# Mutations of a minibinder against a Bradyrhizobium CheY-like protein

The binder covered a surface of helix, strand and loop on a putative two-component response regulator receiver (CheY-like protein) from Bradyrhizobium. Much of this surface came from one target helix, where exposed hydrophobic side chains lay among acidic ones.

Target sequence: MAGPMRANDRARILIVEDDPLIGFDLAVELEHAGFAVVGVAPSVAKALTLFEQHGCDLAILDVNLGRETSAPIASMLAAAHVPFIGVTGYLVDQCPPEFSAVPLLSKPFQTTRLVAELRRQLSTQS

Starting 65-residue minibinder: MSIEEREEAIVDQAEKLGAMADFIARTIKNGVFDSLEQLIQYAEYFEKKAKELKEMIEELKRMKQ

In silico complex, binder last:
């Protein structure tokens, strides 16, 4: 039996990015590529709130959110068994250990590469 | 850029504008925005991208004259 597509037909993505226009532009690119963006969270606190209220199938975390890193949301997602992808402007060895076992994309990255990685992560989840 | 490539870019931009409108609407419906200022920034970005679409079509028109 073909299992039901989930109630939404599109994978639900949470974006954690402190620059609102960078986050919006990314959200629009992902919407265009067939994903449903739950929201763009500028901080760990907002990301935790959005995840608690709405959930997601996968998250994209900018490692550095200005005055904090996204490491606490990465820890929470790992504990919840929700996959995530990190994006960073730093060298890989400077990222918090919460990102050691997940895909990391260096900025600047091509949107097509991000979309391919999202699809790869989602296909291995089921 | 060829005429075909320019037409493809125009379609792509128009489709992204549709995605922007959908995202803004869902953000408001679901209450997942951070502030009204954030929503204004989204609307201003939409306006900028719509102006770019118009310019892309005007350029295609000039190439076909």
């Amino acid at each position: 039996m073909a299992g039901p597509m989930r109630a939404n037909d599109r994978a639900r993505i949470l974006i954690v990015e402190d620059d609102p226009l960078i986050g919006f532009d990314l959200a629009v690119e992902l919407e265009h590529a067939g994903f449903a963006v739950v929201g763009v969270a500028p901080s760990v606190a907002k990301a935790l709130t959005l995840f608690e209220q709405h959930g997601c199938d996968l998250a994209i975390l900018d490692v550095n959110l200005g005055r904090e890193t996204s490491a606490p949301i990465a820890s929470m997602l790992a504990a919840a068994h929700v996959p995530f992808i990190g994006v960073t402007g730093y060298l890989v060895d400077q990222c918090p250990p919460e990102f050691s076992a997940v895909p990391l994309l260096s900025k600047p990255f091509q949107t097509t590469r991000l979309v391919a990685e999202l699809r790869r992560q989602l296909s291995t989840q089921s | 850029m060829s005429i075909e490539e320019r037409e493809e870019a125009i379609v792509d931009q128009a489709e992204k504008l549709g995605a922007m409108a959908d995202f803004i609407a869902r953000t408001i419906k679901n209450g997942v925005f951070d502030s009204l200022e954030q929503l204004i920034q989204y609307a201003e970005y939409f306006e900028k991208k719509a102006k770019e679409l118009k310019e892309m079509i005007e350029e295609l028109k000039r190439m076909k004259q």

All structures and binding outcomes were computed, and none was measured. Each mutant was made from the running best binder and compared with it. Residues belong to the binder unless assigned to the target.

## Mutant 1

Lys16 to Arg changed a first-helix residue that lay against target Glu29 and His32, forming a salt bridge with the glutamate. Predicted binding was about the same, and the starting design remained the running best. Arginine kept the bridge without the other contacts, suggesting that either positive side chain could serve.

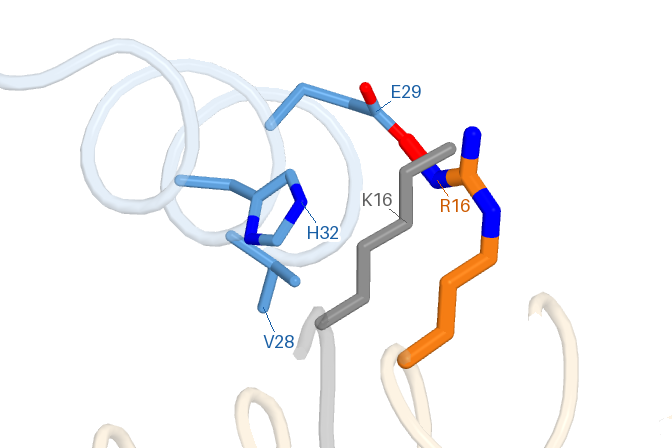
Lys16 to Arg, with the old side chain gray, the new one orange, and target Val28, Glu29 and His32 blue. Each close-up shows one of several predicted models, with close polar atoms joined by dashes; a bond that most other predictions lack is treated as absent in the text.

## Mutant 2

Ala19 to Ile enlarged a first-helix residue that touched only target Glu31. The mutant was a far better predicted binder and became the running best. Ile19 reached target Val28 and His32 as well, while Lys16 also gained contact with that valine. The branched hydrophobic side chain probably filled space that alanine had left open.

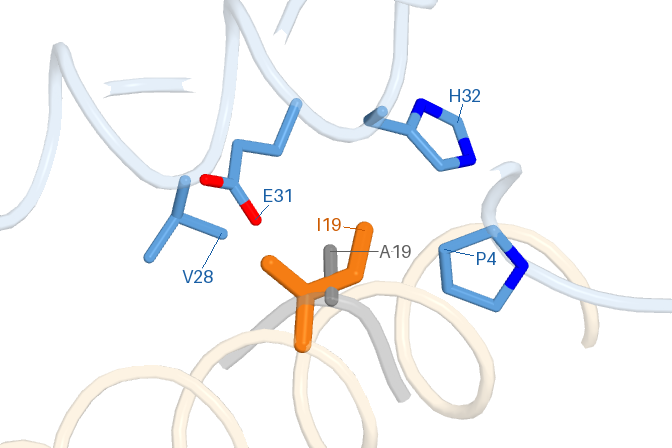
Ala19 to Ile beside target Val28, Glu31 and His32.

## Mutant 3

Met1 to Pro, Met20 to Ala and Val32 to Thr were combined. Met1 had no steady target contact, first-helix Met20 touched target Phe24 and Val28, and loop residue Val32 met target Leu50. This was a poorer predicted binder and was set aside. Pro1 made no lasting contact, Thr32 still met target Leu50, and Ala20 retained only target Phe24. Reduced hydrophobic coverage may have contributed, but no mutation was isolated.

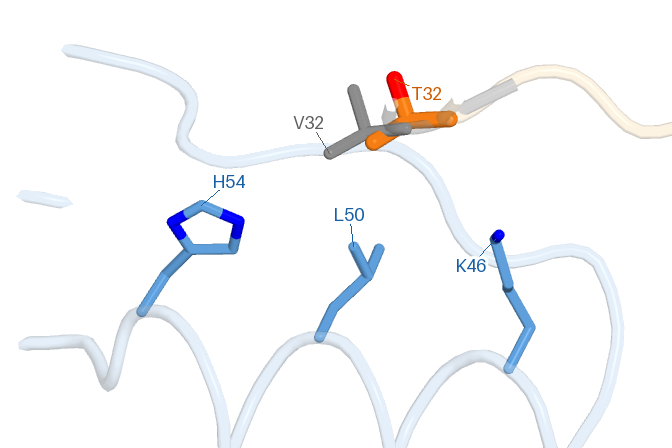
Val32 to Thr near target Lys46, Leu50 and His54.

## Mutant 4

Asp12 to Ser in the first helix accompanied Tyr42 to Phe and Phe46 to Ala in the second. Asp12 had touched target His32, Tyr42 had rested against target Pro20 and Phe24, and Phe46 had no regular target partner. With predicted binding essentially unchanged, the running best stood. Ser12 only grazed the histidine and Ala46 stayed clear of the target. Phe42 kept the tyrosine's contacts, suggesting that the hydroxyl was dispensable.

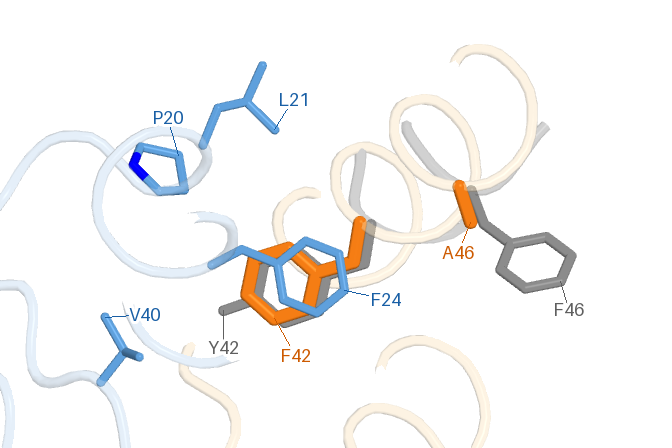
Tyr42 to Phe and Phe46 to Ala with target Pro20, Leu21, Phe24 and Val40.

## Mutant 5

This mutant carried Ile19 to Phe, Gln41 to Met and Tyr45 to His. Ile19 had contacted target Val28, Glu31 and His32. On the second helix, Gln41 had touched target Leu21, and Tyr45 had met target Phe24 and hydrogen-bonded to target Asp25. A poorer predicted binder resulted and was not kept. Met41 added target Pro20 and His45 preserved the hydrogen bond, but Phe19 lost target Val28. The flat ring may have fitted less well than isoleucine, although the other mutations could share responsibility.

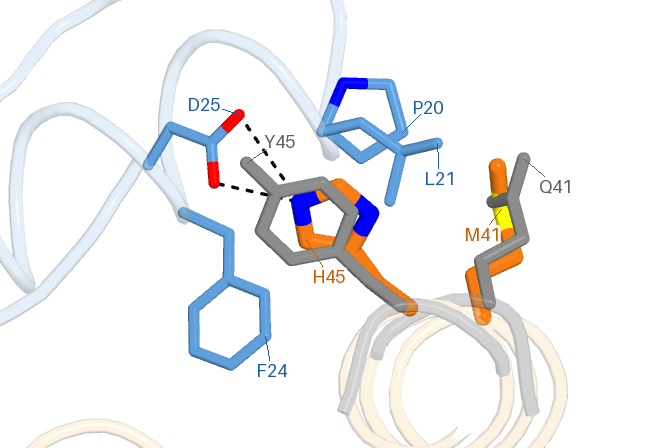
Tyr45 to His and Gln41 to Met with target Pro20, Leu21, Phe24 and Asp25.

## Mutant 6

Lys16 to Gln neutralized the residue that formed a salt bridge with target Glu29 and lay along target Val28 and His32. The mutant was a poorer predicted binder, so lysine stayed. Glutamine merely brushed the valine, and Asp12 and Glu15 lost their interactions with target His32. Given the tolerance of arginine, this pointed to a preference for positive charge opposite the target glutamate.

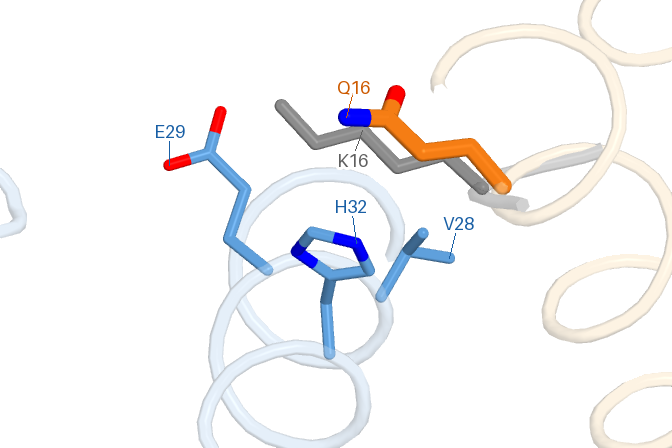
Lys16 to Gln opposite target Val28, Glu29 and His32.

## Mutant 7

Tyr42 to Phe was paired with Tyr45 to Gly. Both tyrosines had touched target Phe24, with Tyr42 also meeting target Pro20 and Tyr45 hydrogen-bonding to target Asp25. The result was neither a better nor a poorer predicted binder and was not adopted. Gly45 made little contact, whereas Phe42 added target Val40, and new hydrogen bonds joined Phe33 to target Lys46 and Gln38 to target Val40. These gains may have offset the missing ring.

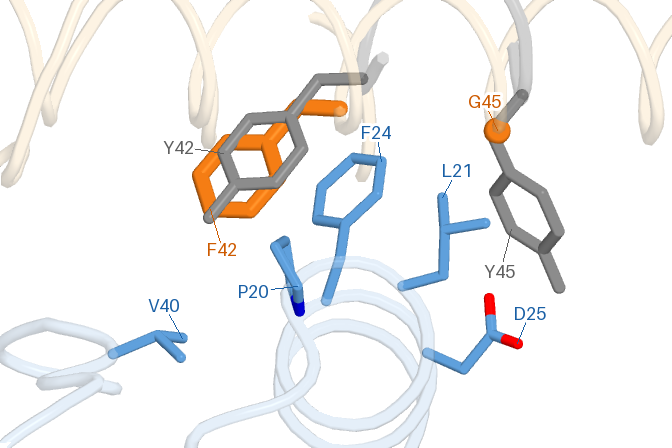
Tyr42 to Phe and Tyr45 to Gly with target Pro20, Phe24, Asp25 and Val40.

## Mutant 8

Tyr42 to Ile put an aliphatic side chain in place of the ring lying against target Pro20 and Phe24. This made a far poorer predicted binder, which was discarded. Ile42 touched the phenylalanine but no longer reached the proline. Hydrophobicity alone seemed insufficient without the length and flat face of an aromatic side chain.

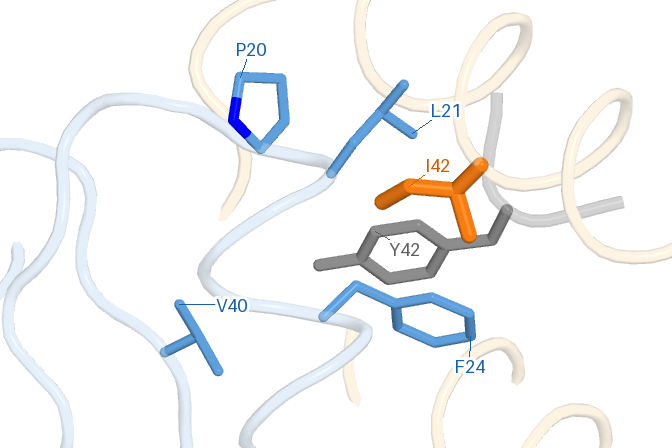
Tyr42 to Ile beside target Pro20, Leu21, Phe24 and Val40.

## Mutant 9

Asp12 to Ser, Lys16 to Gly and Tyr42 to Glu altered, respectively, a contact with target His32, the salt bridge to target Glu29, and the ring against target Pro20 and Phe24. The combination was a much poorer predicted binder and was dropped. Ser12 and Gly16 scarcely reached the target, and Glu42 kept only target Phe24. Losing the bridge and placing a carboxylate on a hydrophobic patch were both plausible causes.

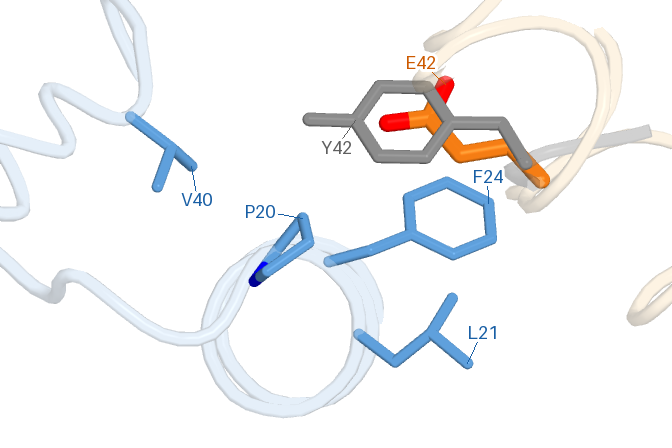
Tyr42 to Glu near target Pro20, Leu21, Phe24 and Val40.

## Mutant 10

Val32 to Thr, now alone, introduced a hydroxyl at the loop residue touching target Leu50. It gave a better predicted binder and was carried forward. Thr32 contacted target Leu50 and His54 and hydrogen-bonded to the backbone of target Val38. Hydrogen bonds also appeared between the Phe33 backbone and target Lys46, and between Gln38 and the target Val40 backbone. Threonine probably anchored the loop while preserving a valine-like shape, implying that the setback in mutant 3 involved the accompanying mutations.

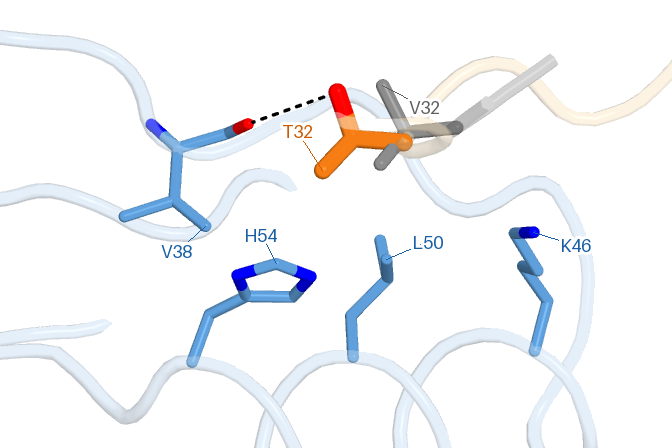
Val32 to Thr with target Val38, Lys46, Leu50 and His54.

## Mutant 11

Glu15 to Asn shortened a first-helix residue hydrogen-bonded to target His32, and Gln41 to Trp enlarged one touching target Pro20. Together they produced a far poorer predicted binder, and neither was retained. Asn15 lost the hydrogen bond, while Trp41 spread over target Pro20 and Leu21. Either the missing bond or the bulky indole could have been responsible.

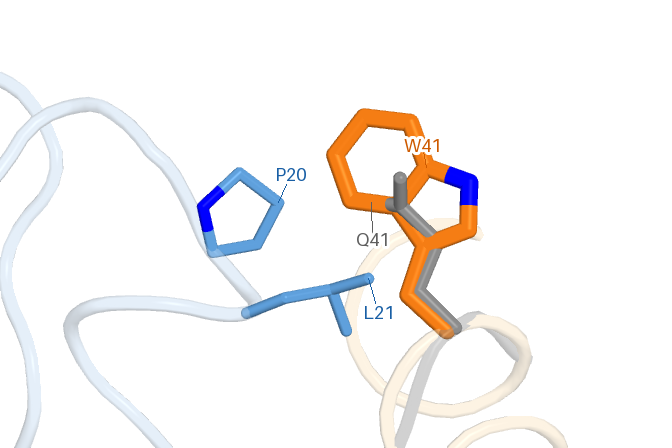
Gln41 to Trp beside target Pro20 and Leu21.

## Mutant 12

Tyr42 to Phe and Phe46 to Ala were made with Thr32 in place. Tyr42 had contacted target Pro20 and Phe24, while Phe46 had no persistent target contact. The pair yielded a better predicted binder, the new running best. Phe42 added target Val40, and Ala46 remained off the interface. A ring without a hydroxyl may have suited this nonpolar patch, but neither mutation was tested alone. Mutant 4, where the pair brought no gain, had differed at positions 12 and 32, so context appeared to matter.

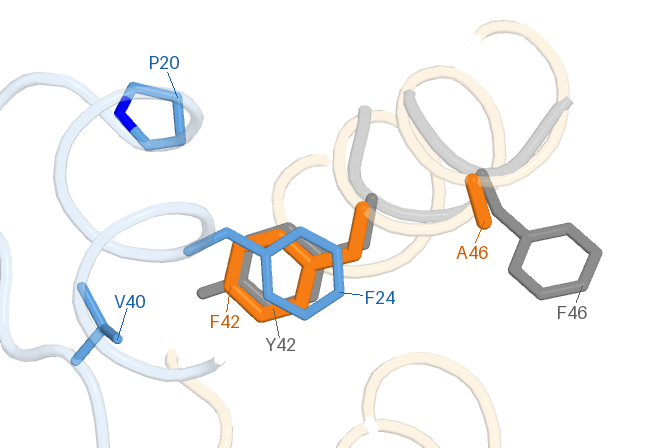
Tyr42 to Phe and Phe46 to Ala near target Pro20, Phe24 and Val40.

## Mutant 13

Met20 to Ala and Phe33 to Ala trimmed two large side chains. Met20 had covered target Phe24 and Val28, and loop residue Phe33 had hydrogen-bonded through its backbone to target Lys46. The mutant was a poorer predicted binder, leaving the running best unchanged. Ala33 kept the backbone bond, but Ala20 lost target Val28 and Phe42 lost target Pro20. Removing both side chains may have shifted the binder's seating, although contacts were also gained elsewhere.

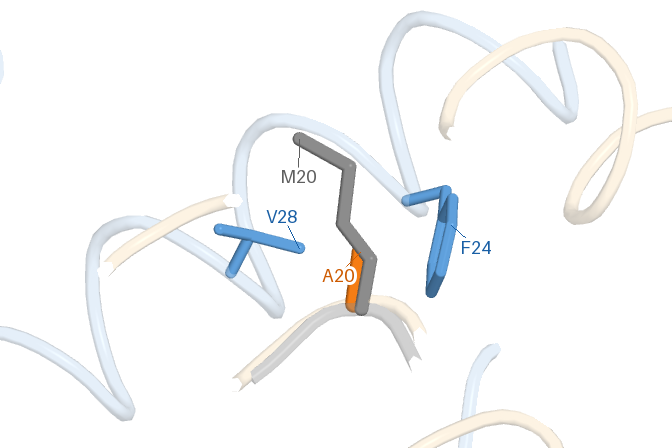
Met20 to Ala opposite target Phe24 and Val28.

## Mutant 14

Asp12 to Ser, Met20 to Ala and Tyr45 to Gly were introduced together. Asp12 had only skimmed target His32, Met20 had touched target Phe24 and Val28, and Tyr45 had contacted target Leu21, Phe24 and Asp25, hydrogen-bonding to the last. This was a better predicted binder, and all three mutations were kept.

The smaller residues made little contact beyond Ala20 against target Phe24. However, Lys49 formed a salt bridge with target Asp25, Lys16 settled against target Glu29, and Asp34 met target Lys46. Clearing bulk may have let these neighbors approach. Because Ala20 had also appeared in poorer predicted binders, the benefit could be assigned only to the combination.

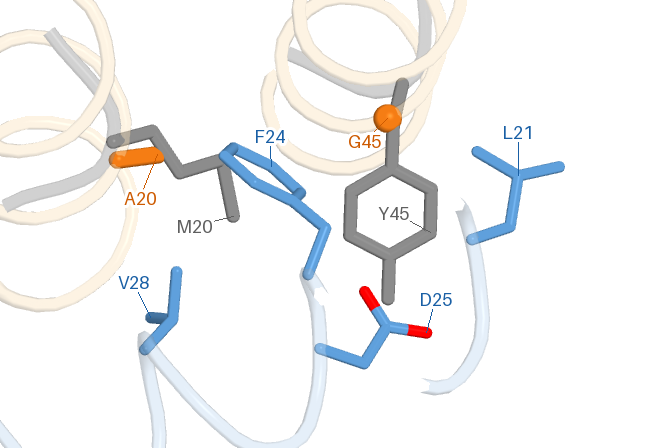
Tyr45 to Gly and Met20 to Ala with target Leu21, Phe24, Asp25 and Val28.

## Mutant 15

Phe42 to Gln substituted a polar amide for the ring contacting target Pro20, Phe24 and Val40. The mutant was a far poorer predicted binder, so phenylalanine remained. Gln42 held only target Phe24, presumably because a flexible polar chain could not span the hydrophobic patch as the ring had.

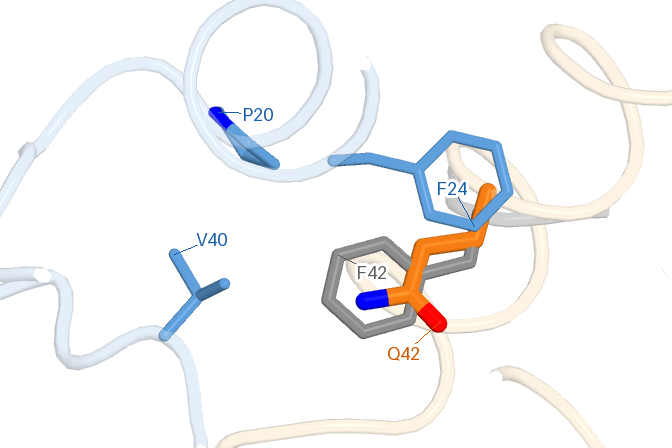
Phe42 to Gln beside target Pro20, Phe24 and Val40.

## Mutant 16

Asn30 to Asp, Asp34 to Asn and Phe42 to Asn came together. First-helix Asn30 had grazed target His54, loop residue Asp34 had touched target Pro42 and Lys46, and Phe42 had covered target Pro20, Phe24 and Val40. A much poorer predicted binder emerged and was rejected. Asp30 stayed peripheral and Asn34 gained a hydrogen bond to the target Val40 backbone, but Phe33 lost its bond to target Lys46. Asn42 retained only target Phe24, and the earlier single mutations made loss of the ring the likeliest cause.

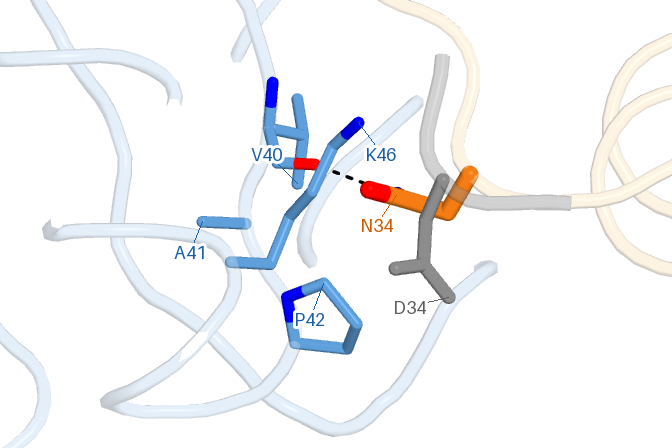
Asp34 to Asn with target Val40, Ala41, Pro42 and Lys46.

## Mutant 17

Ile19 to Leu was combined with Arg26 to Gly and Gln41 to Arg. Ile19 had touched target Val28, Glu31 and His32, and Gln41 had met target Pro20. First-helix Arg26 had formed a salt bridge with target Glu31 while lying near target Arg10. Predicted binding was comparable, and the running best was retained. Leu19 lost the valine, Arg41 kept the proline, and Gly26 had no stable contact. Relief of repulsion between the arginines may have balanced the lost interactions.

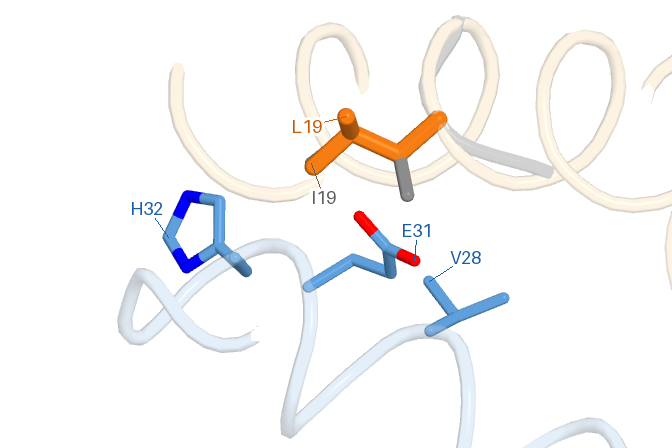
Ile19 to Leu near target Val28, Glu31 and His32.

## Mutant 18

The mutations were Asn30 to Val, Phe42 to Val and Ala46 to Ser. Asn30 had lightly touched target His54, Phe42 had spanned target Pro20, Phe24 and Val40, and Ala46 had by now come against target Phe24. The mutant was a far poorer predicted binder and was not kept. It could not be placed reliably on the target, so contacts offered no explanation, although the outcome agreed with earlier losses of the ring at position 42.

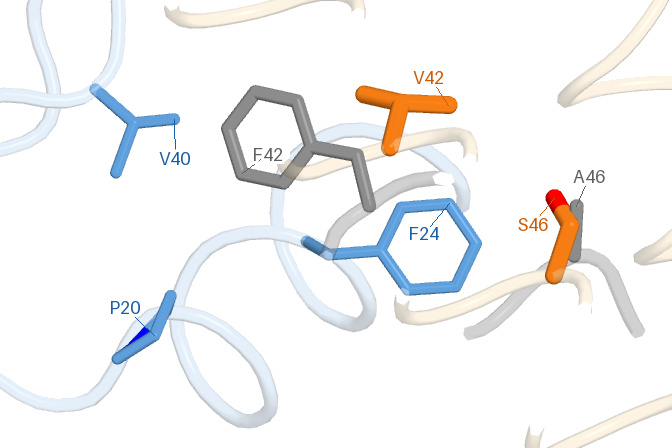
Phe42 to Val and Ala46 to Ser with target Pro20, Phe24 and Val40.

## Overall best design

Mutant 14 was the overall best, a far better predicted binder than the starting design, with a confidently modelled interface. It carried Asp12 to Ser, Ala19 to Ile, Met20 to Ala, Val32 to Thr, Tyr42 to Phe, Tyr45 to Gly and Phe46 to Ala.

Final sequence: MSIEEREEAIVSQAEKLGIAADFIARTIKNGTFDSLEQLIQFAEGAEKKAKELKEMIEELKRMKQ

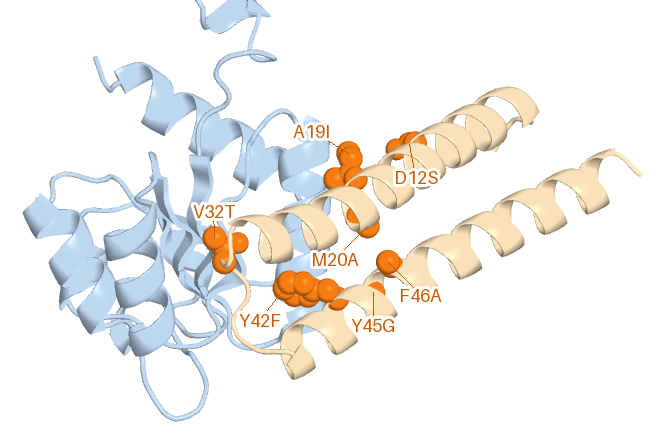
The final complex, with the target pale blue, the binder pale orange, and side chains differing from the start as orange spheres.

## What the predictions favored

The predictions favored an aromatic residue at binder position 42, against target Pro20, Phe24 and Val40, and a branched aliphatic residue at position 19, against target Val28, Glu31 and His32. Phe23 and Ile24 also contacted target Phe24 but were never varied. Around this hydrophobic center, they favored positive charge at position 16 opposite target Glu29, and threonine at position 32 to hydrogen-bond with the target backbone. Small residues at positions 20, 45 and 46 were favored only in particular combinations, one of which brought Lys49 to target Asp25.

The clearest changes to avoid were removing the ring at position 42, even for another hydrophobic side chain, and neutralizing position 16. Phe19, Ala33, and Asn15 with Trp41 were also disfavored, though less certainly, because each appeared only alongside other mutations in a poorer predicted binder.